Mutating a nanobody against a UPF0102 protein

The target was the UPF0102 protein SAMN03080614_10395 from Proteinivoraceae: MNKQQLAKNGEDIAAQYLQSQGLILIRKNFRCKLGEIDLILQDKETIVFCEVKTRTNLKFGDPLEAIDKKKLNKLVKLAQYYLITEKNNNPFRIDCVGIYIQGEDYFINWIKNCTL

The starting nanobody, numbered sequentially along its chain, was: QVQLVESGGGLVQPGGSLRLSCAASGFTISDYNMAWFRQAPGKEREGVSWLFTALNRITYVDSVKDRFTISRHNANNTVYLQMNMLKPEDTAIYYCAAIPRFLISKNRGKYDYWGQGTQVTVSS

Co-folded model of the target and the binder:
Amino acid sequence: MNKQQLAKNGEDIAAQYLQSQGLILIRKNFRCKLGEIDLILQDKETIVFCEVKTRTNLKFGDPLEAIDKKKLNKLVKLAQYYLITEKNNNPFRIDCVGIYIQGEDYFINWIKNCTL
Amino acid sequence: QVQLVESGGGLVQPGGSLRLSCAASGFTISDYNMAWFRQAPGKEREGVSWLFTALNRITYVDSVKDRFTISRHNANNTVYLQMNMLKPEDTAIYYCAAIPRFLISKNRGKYDYWGQGTQVTVSS
Repeated sequence: MNKQQLAKNGEDIAAQYLQSQGLILIRKNFRCKLGEIDLILQDKETIVFCEVKTRTNLKFGDPLEAIDKKKLNKLVKLAQYYLITEKNNNPFRIDCVGIYIQGEDYFINWIKNCTL
Repeated sequence: QVQLVESGGGLVQPGGSLRLSCAASGFTISDYNMAWFRQAPGKEREGVSWLFTALNRITYVDSVKDRFTISRHNANNTVYLQMNMLKPEDTAIYYCAAIPRFLISKNRGKYDYWGQGTQVTVSS
């Protein structure tokens, strides 16, 4: 399996899903010396930084594993860095989207505000 | 008490047009992926068109591409299937179906909600 193509497909699906929910896509795959952010979107005045997880062969109803606390802290620092660099004073949040692929079917699990 | 009610079927000559309607109640269609399936005499129920609300994406089976158009009107909570250039092989019972927007699938076995169907007959 091509891991890079799988992750790209999952990110594309997540971006389309979030946009269909009314969010505006700002940027994909933001990178800097501190790390990377999969998706950056806007939900009204709130800037949303989204982590995308893509899985195959997962059973329906399996719980999405909690995001590691260290990973969440890193994402918060990345988000703050992005906002400072862009001179953006809007509030922000961290969301997570799981993309579960089974053959030609996929499941989408969107968790808002996954820092709480 | 989810309900899907199809209408607009009938008898039409080859080359003619029909517009099918699927009125939804008990849920908001923007929270679901919507689809049209059909079942011809002696055949299995098969997909025709999918409106993947979750992705703002529309897909058609090849045999109806460029002839059929799926659409929705959120204010009326209704999905439509405009069928143009109808052929005898389009003769079937047409069903509206729905699946939660978190599940993107073309597979009829994944769809939880179904209408009763509306007959379309294309005959000279």

All structures and binding outcomes here were computed, not measured.

The first round changed the binder's isoleucine 104, in the CDR3 loop, to leucine. Ile104 lay against the target's strand residues Tyr106 and Ile108 and shared a backbone hydrogen bond with Tyr106. Predicted association was strongly disfavored relative to the starting design, which remained the running best. The variant could not be placed reliably on the target. Leucine is just as large and oily, so shape probably mattered: isoleucine branches nearer the backbone, which suits an extended strand.

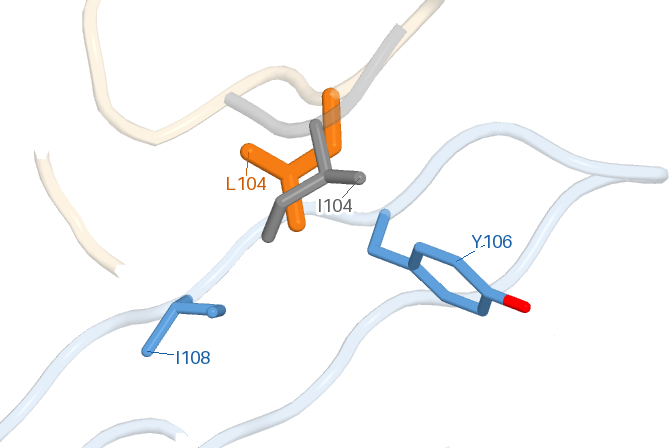
Isoleucine 104 to leucine, with the old side chain in gray, the new one in orange, and target residues Tyr106 and Ile108 in blue. These views use one predicted model apiece and draw its polar contacts as dashes; the description keeps to bonds found in a majority of the models.

Round two changed leucine 55, in CDR2, to valine. Leu55 rested on Gln16 and Tyr17 of a target helix. Modelled binding was essentially unchanged, and leucine stayed. The shorter valine kept Gln16 but lost Tyr17, while the binder's Arg101 gained a hydrogen bond to the backbone of target Ser20, perhaps offsetting the loss.

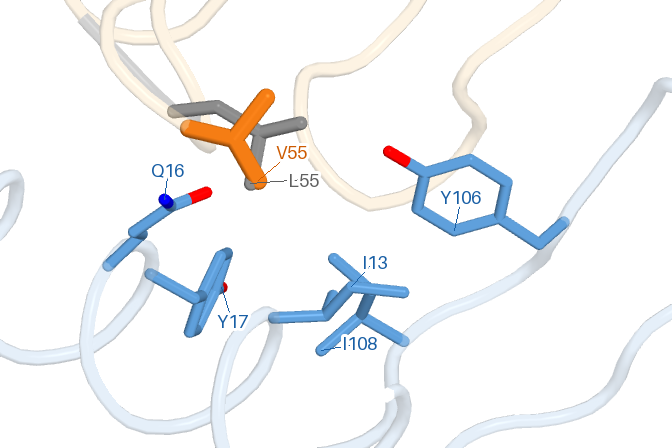
Leucine 55 to valine, near target Ile13, Gln16 and Tyr17.

Round three changed isoleucine 104, the neighbor of target Tyr106 and Ile108, to histidine. The complex was expected to form far less readily than with the running best. No trustworthy bound structure emerged, but a flat, polar ring plausibly fits this hydrophobic patch poorly.

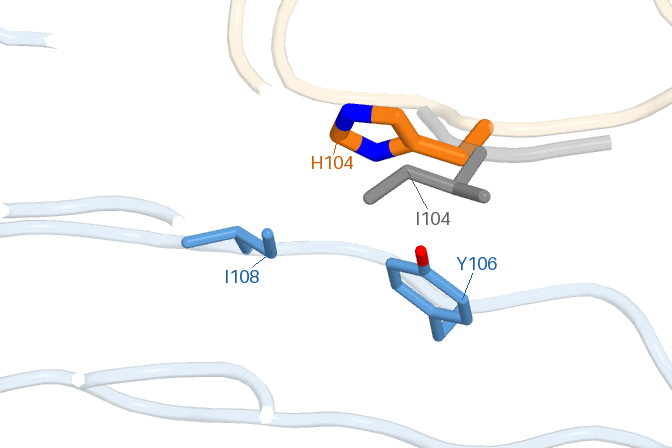
Isoleucine 104 to histidine, beside target Tyr106 and Ile108.

Round four changed serine 105 in CDR3 to glycine. The serine touched the target's Asp105 and hydrogen-bonded to it. According to the prediction, the variant bound far worse, and its position on the target was uncertain. Glycine removes the hydroxyl and loosens the backbone, and either could have hurt.

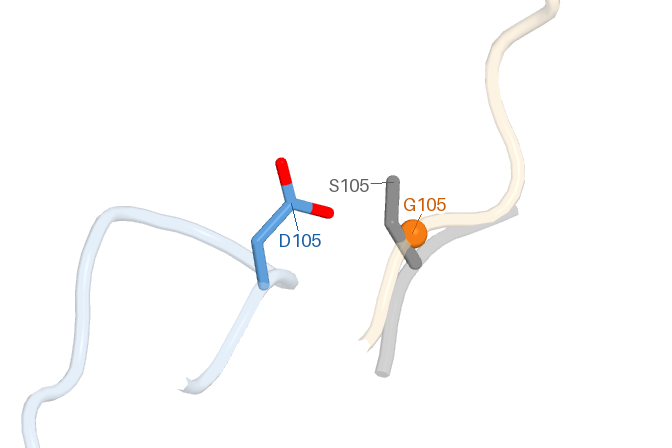
Serine 105 to glycine, overlaid on the earlier pose beside target Asp105.

Round five changed arginine 101 in CDR3 to lysine. Arg101 made a hydrogen bond to Ser20 on the target helix. The mutation was predicted to favor complex formation, and this variant became the running best. Lys101 settled against target Tyr17 and Ser20 and hydrogen-bonded to the Ser20 backbone. Elsewhere, the binder's Leu55 reached target Ile13, and its Phe102 reached target Tyr17 and Ile108, although hydrogen bonds from binder Ala54 to Ser20 and binder Arg57 to Gln16 were lost. Lysine keeps the positive charge on a smaller tip, which may have allowed closer packing.

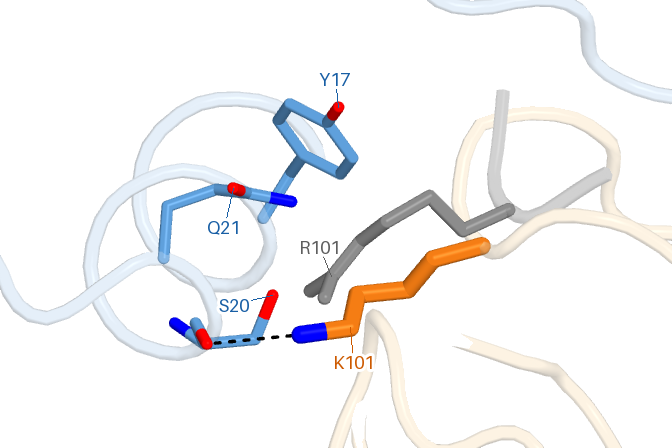
Arginine 101 to lysine, with target Tyr17, Ser20 and Gln21.

Round six changed lysine 101, leucine 103 and serine 105 all to arginine. On the target, Lys101 contacted Tyr17 and Ser20, Leu103 now leaned on Phe60, and Ser105 bonded to Asp105. Computed association was strongly disfavored relative to the running best, with no dependable placement. Crowding long, positive side chains into one loop may have spoiled its fit, but no single mutation could be blamed.

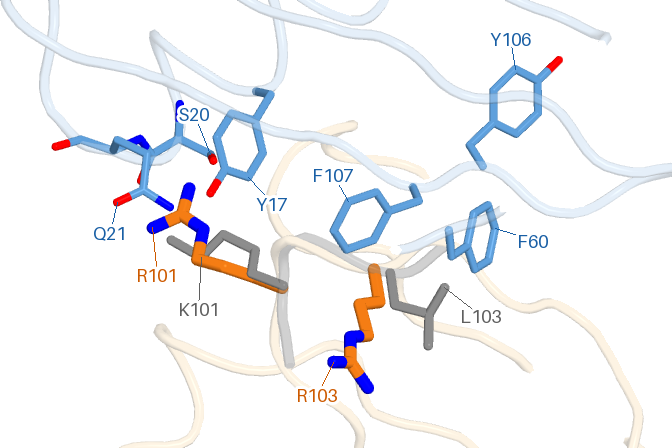
Lysine 101 and leucine 103 to arginine, overlaid on the earlier pose near target Tyr17, Ser20, Phe60 and Phe107.

Round seven combined threonine 53 to glutamine and alanine 54 to tyrosine in CDR2 with lysine 110 to asparagine in CDR3. Ala54 shared a backbone hydrogen bond with target Tyr17, while Thr53 only grazed target Ser20, and Lys110 brushed target Phe60 and Asp105. Predicted binding was greatly weakened, leaving no reliable contacts to inspect. One possibility is that tyrosine was too bulky so close to the helix.

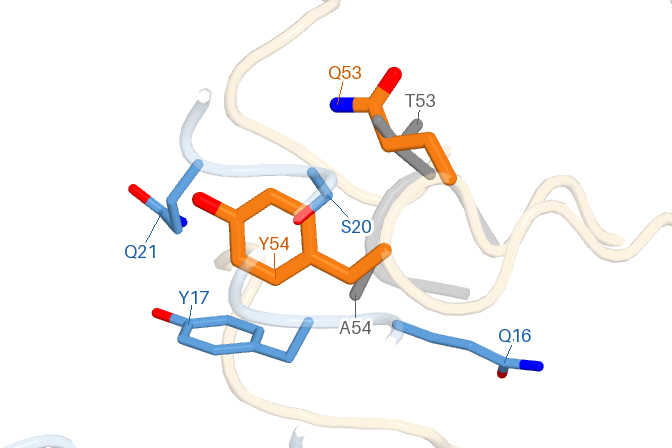
Alanine 54 to tyrosine and threonine 53 to glutamine, overlaid on the earlier pose near target Gln16, Tyr17 and Ser20.

Round eight changed threonine 53 to aspartate, alanine 54 to glycine and lysine 101 to arginine. All faced the target helix around Tyr17 and Ser20. This variant was expected to associate less readily than the running best. Asp53 still only grazed Ser20, and Gly54 and Arg101 both hydrogen-bonded to it, but their predecessors' contacts with Tyr17 were gone. The binder's Ile104 also lost target Ile108. Hydrogen bonds to Ser20 apparently did not make up for the lost packing.

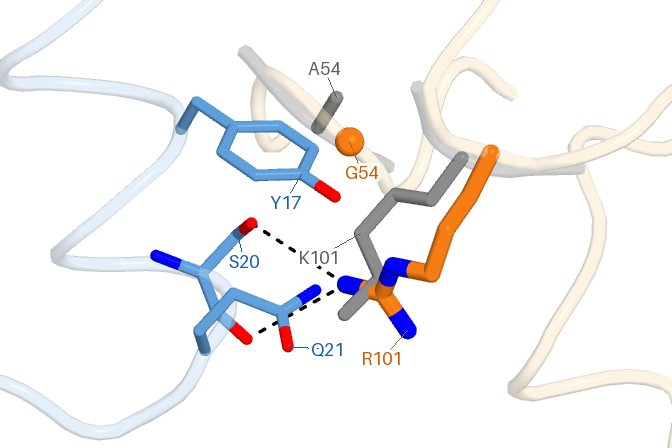
Lysine 101 to arginine and alanine 54 to glycine, with target Tyr17, Ser20 and Gln21.

Round nine changed threonine 53 to serine, phenylalanine 102 to threonine and leucine 103 to valine. Thr53 skimmed target Ser20, and Leu103 touched target Phe60. Phe102 lay against target Tyr17, Phe107 and Ile108, pairing its backbone with that of Ile108. According to the prediction, the variant bound better, and all three mutations were carried forward. Thr102 kept the backbone pairing and the contacts with Tyr17 and Ile108, Val103 took over Phe107 instead of touching Phe60, and Ser53 remained peripheral. Threonine and valine both favor extended backbones, so they may have helped CDR3 lie along the target strand, though their effects were not separated.

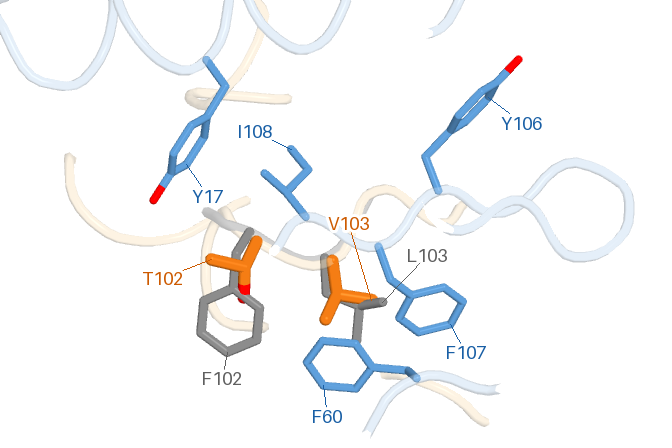
Phenylalanine 102 to threonine and leucine 103 to valine, among target Tyr17, Phe60, Phe107 and Ile108.

Round ten changed alanine 54 to asparagine, arginine 57 to leucine and serine 105 to tyrosine. The two CDR2 residues now had only glancing contact with the target helix, whereas Ser105 held its hydrogen bond to target Asp105. The set was predicted to disfavor complex formation strongly, and no clear binding mode emerged. Replacing a small hydrogen-bonding residue with a large ring is a plausible cause, though the other mutations may have contributed.

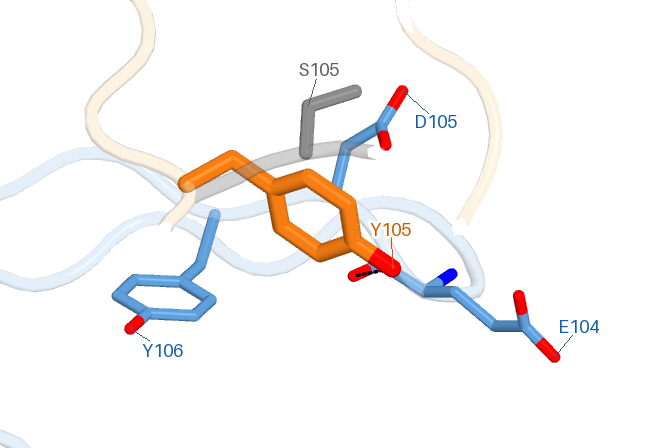
Serine 105 to tyrosine, near target Glu104, Asp105 and Tyr106.

Round eleven changed the binder's lysine 106, in CDR3, to methionine. Lys106 made only faint contact with target Asp105. Computed association was strongly disfavored, and the binder had no well-defined placement. The contacts do not explain so large an effect, although the lysine's charge may have attracted the target's acidic Glu104 and Asp105 from a distance.

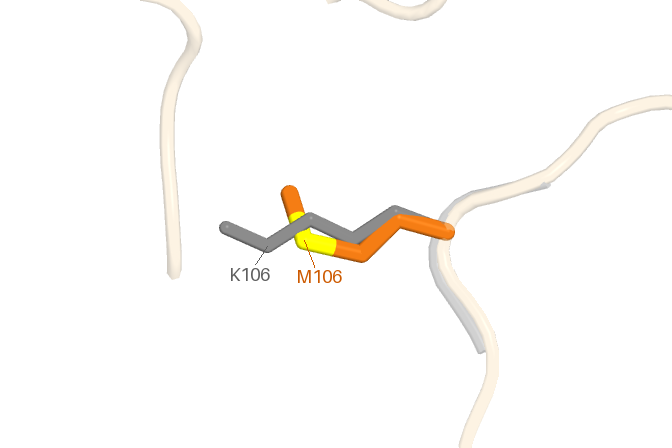
Lysine 106 to methionine, overlaid on the earlier pose, with no target residue close enough to draw.

Round twelve changed serine 53 to threonine, lysine 101 to valine and serine 105 to arginine. Ser53 brushed target Ser20, Lys101 bonded to Ser20 while resting on Tyr17, and Ser105 bonded to target Asp105. Modelled binding was greatly weakened, with no credible complex. Threonine had been tolerated at 53 before, so suspicion falls on the changes to the hydrogen-bonding residues at 101 and 105.

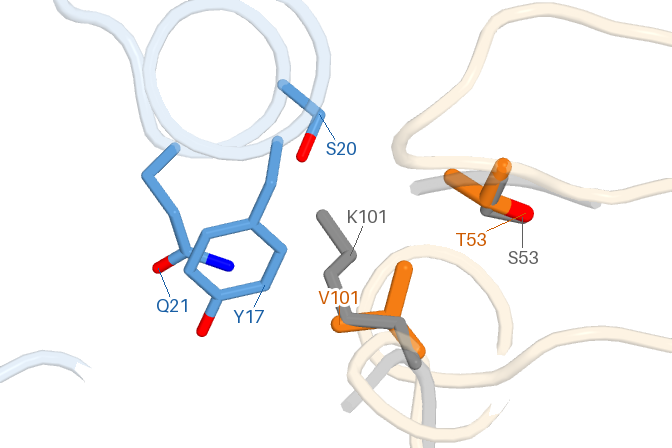
Lysine 101 to valine and serine 53 to threonine, overlaid on the earlier pose near target Tyr17, Ser20 and Gln21.

Round thirteen changed isoleucine 99, a CDR3 residue with no lasting target contact, to valine. The variant was expected to associate about as readily as the running best and was not kept. Val99 also stayed off the target, which probably explains the tolerance. A new contact between binder Lys110 and target Phe107 brought no evident benefit.

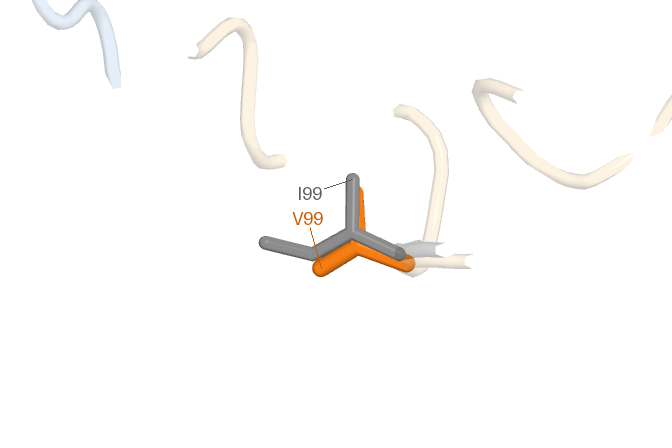
Isoleucine 99 to valine, with no target residue close enough to draw.

Round fourteen changed alanine 54 to glycine, lysine 101 to arginine and threonine 102 to phenylalanine. Ala54 skimmed the target helix, Lys101 engaged its Tyr17 and Ser20, and Thr102 bridged target Tyr17 and Ile108. According to the prediction, the variant bound far worse and could not be positioned with confidence. Arg101 and Phe102 had both been in the starting design, so the size of the drop probably reflects the combination, perhaps including a more flexible CDR2.

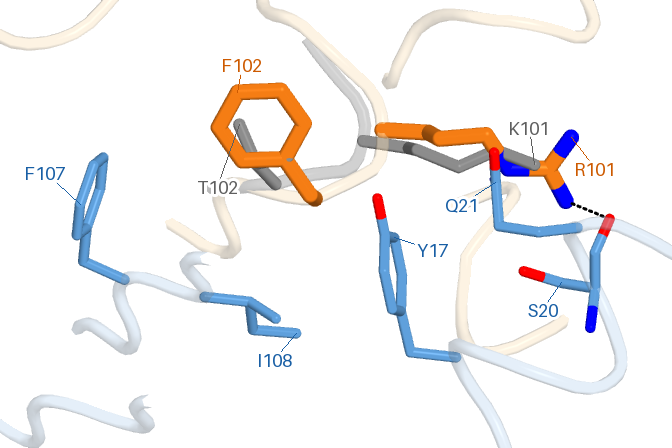
Threonine 102 to phenylalanine and lysine 101 to arginine, with target Tyr17, Ser20, Phe107 and Ile108.

Round fifteen changed only lysine 101, the partner of target Tyr17 and Ser20, to phenylalanine. This was predicted to disfavor complex formation strongly, and the bound arrangement was uncertain. A ring could in principle lie against Tyr17, but it cannot replace lysine's hydrogen bonds to Ser20, suggesting that this site prefers a slim chain with a polar tip.

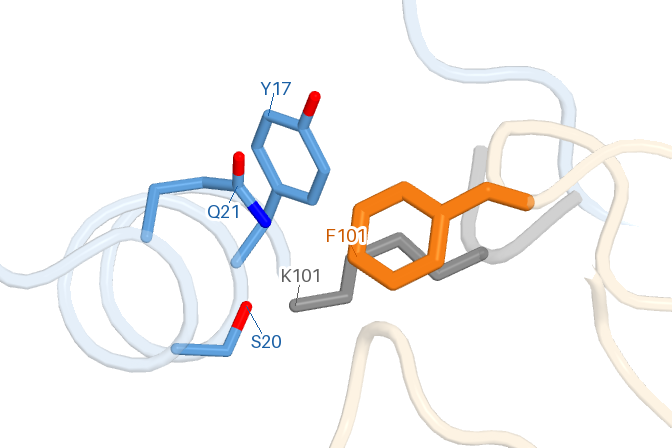
Lysine 101 to phenylalanine, with target Tyr17, Ser20 and Gln21.

Round sixteen changed isoleucine 29 in CDR1 to valine, phenylalanine 52 in CDR2 to tryptophan and threonine 102 to asparagine. Only Thr102 consistently touched the target, at Tyr17 and Ile108. Predicted association was favored over the running best, and the mutations were kept. Asn102 preserved those contacts and the backbone pairing, and added a side-chain hydrogen bond to the backbone of Ile108. Val29 and Trp52 made no steady target contact, and binder Leu55 lost target Gln16. The added bond is a plausible reason for the gain, but indirect effects from 29 and 52 cannot be excluded.

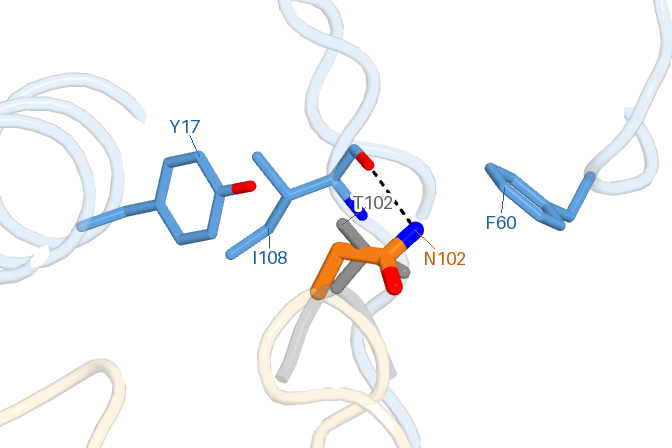
Threonine 102 to asparagine, with target Tyr17, Phe60 and Ile108.

That variant was the overall best, with a confidently modelled interface and far better predicted binding than the start. It carried Val29, Trp52, Ser53, Lys101, Asn102 and Val103: QVQLVESGGGLVQPGGSLRLSCAASGFTVSDYNMAWFRQAPGKEREGVSWLWSALNRITYVDSVKDRFTISRHNANNTVYLQMNMLKPEDTAIYYCAAIPKNVISKNRGKYDYWGQGTQVTVSS

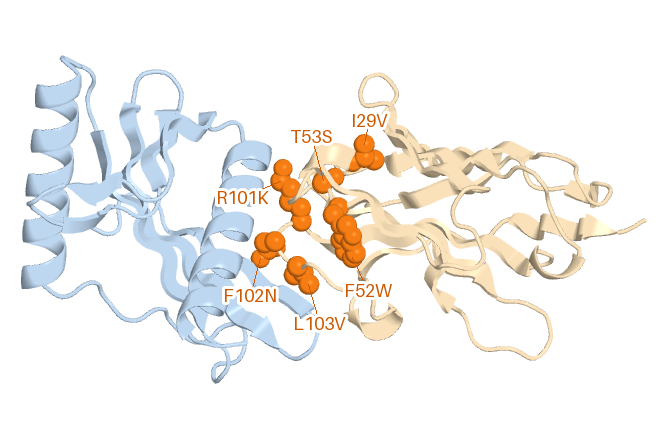
The whole final complex, with the target in pale blue, the binder in pale orange, and side chains that differ from the start as orange spheres.

The predictions favor a binder whose residues 101 to 105 run along the target strand from Asp105 to Ile108 while also reaching the helix at Tyr17 and Ser20. At 101 they prefer lysine, which both packs and hydrogen-bonds. At 102 and 103 they favor compact residues that preserve the backbone pairing, with asparagine against target Ile108 and valine against target Phe107, though these were tested only in combinations. They also favor keeping isoleucine at 104 against target Tyr106, serine at 105 as a partner for target Asp105, and lysine at 106. In CDR2, a small Ala54 and an aliphatic residue at 55 support the helix contact.

The clearest things to avoid, by these predictions, are phenylalanine at 101, leucine or histidine at 104, glycine at 105 and methionine at 106. Every combination that restored arginine at 101, replaced Ala54 or put a bulky residue at 105 was also predicted to bind worse.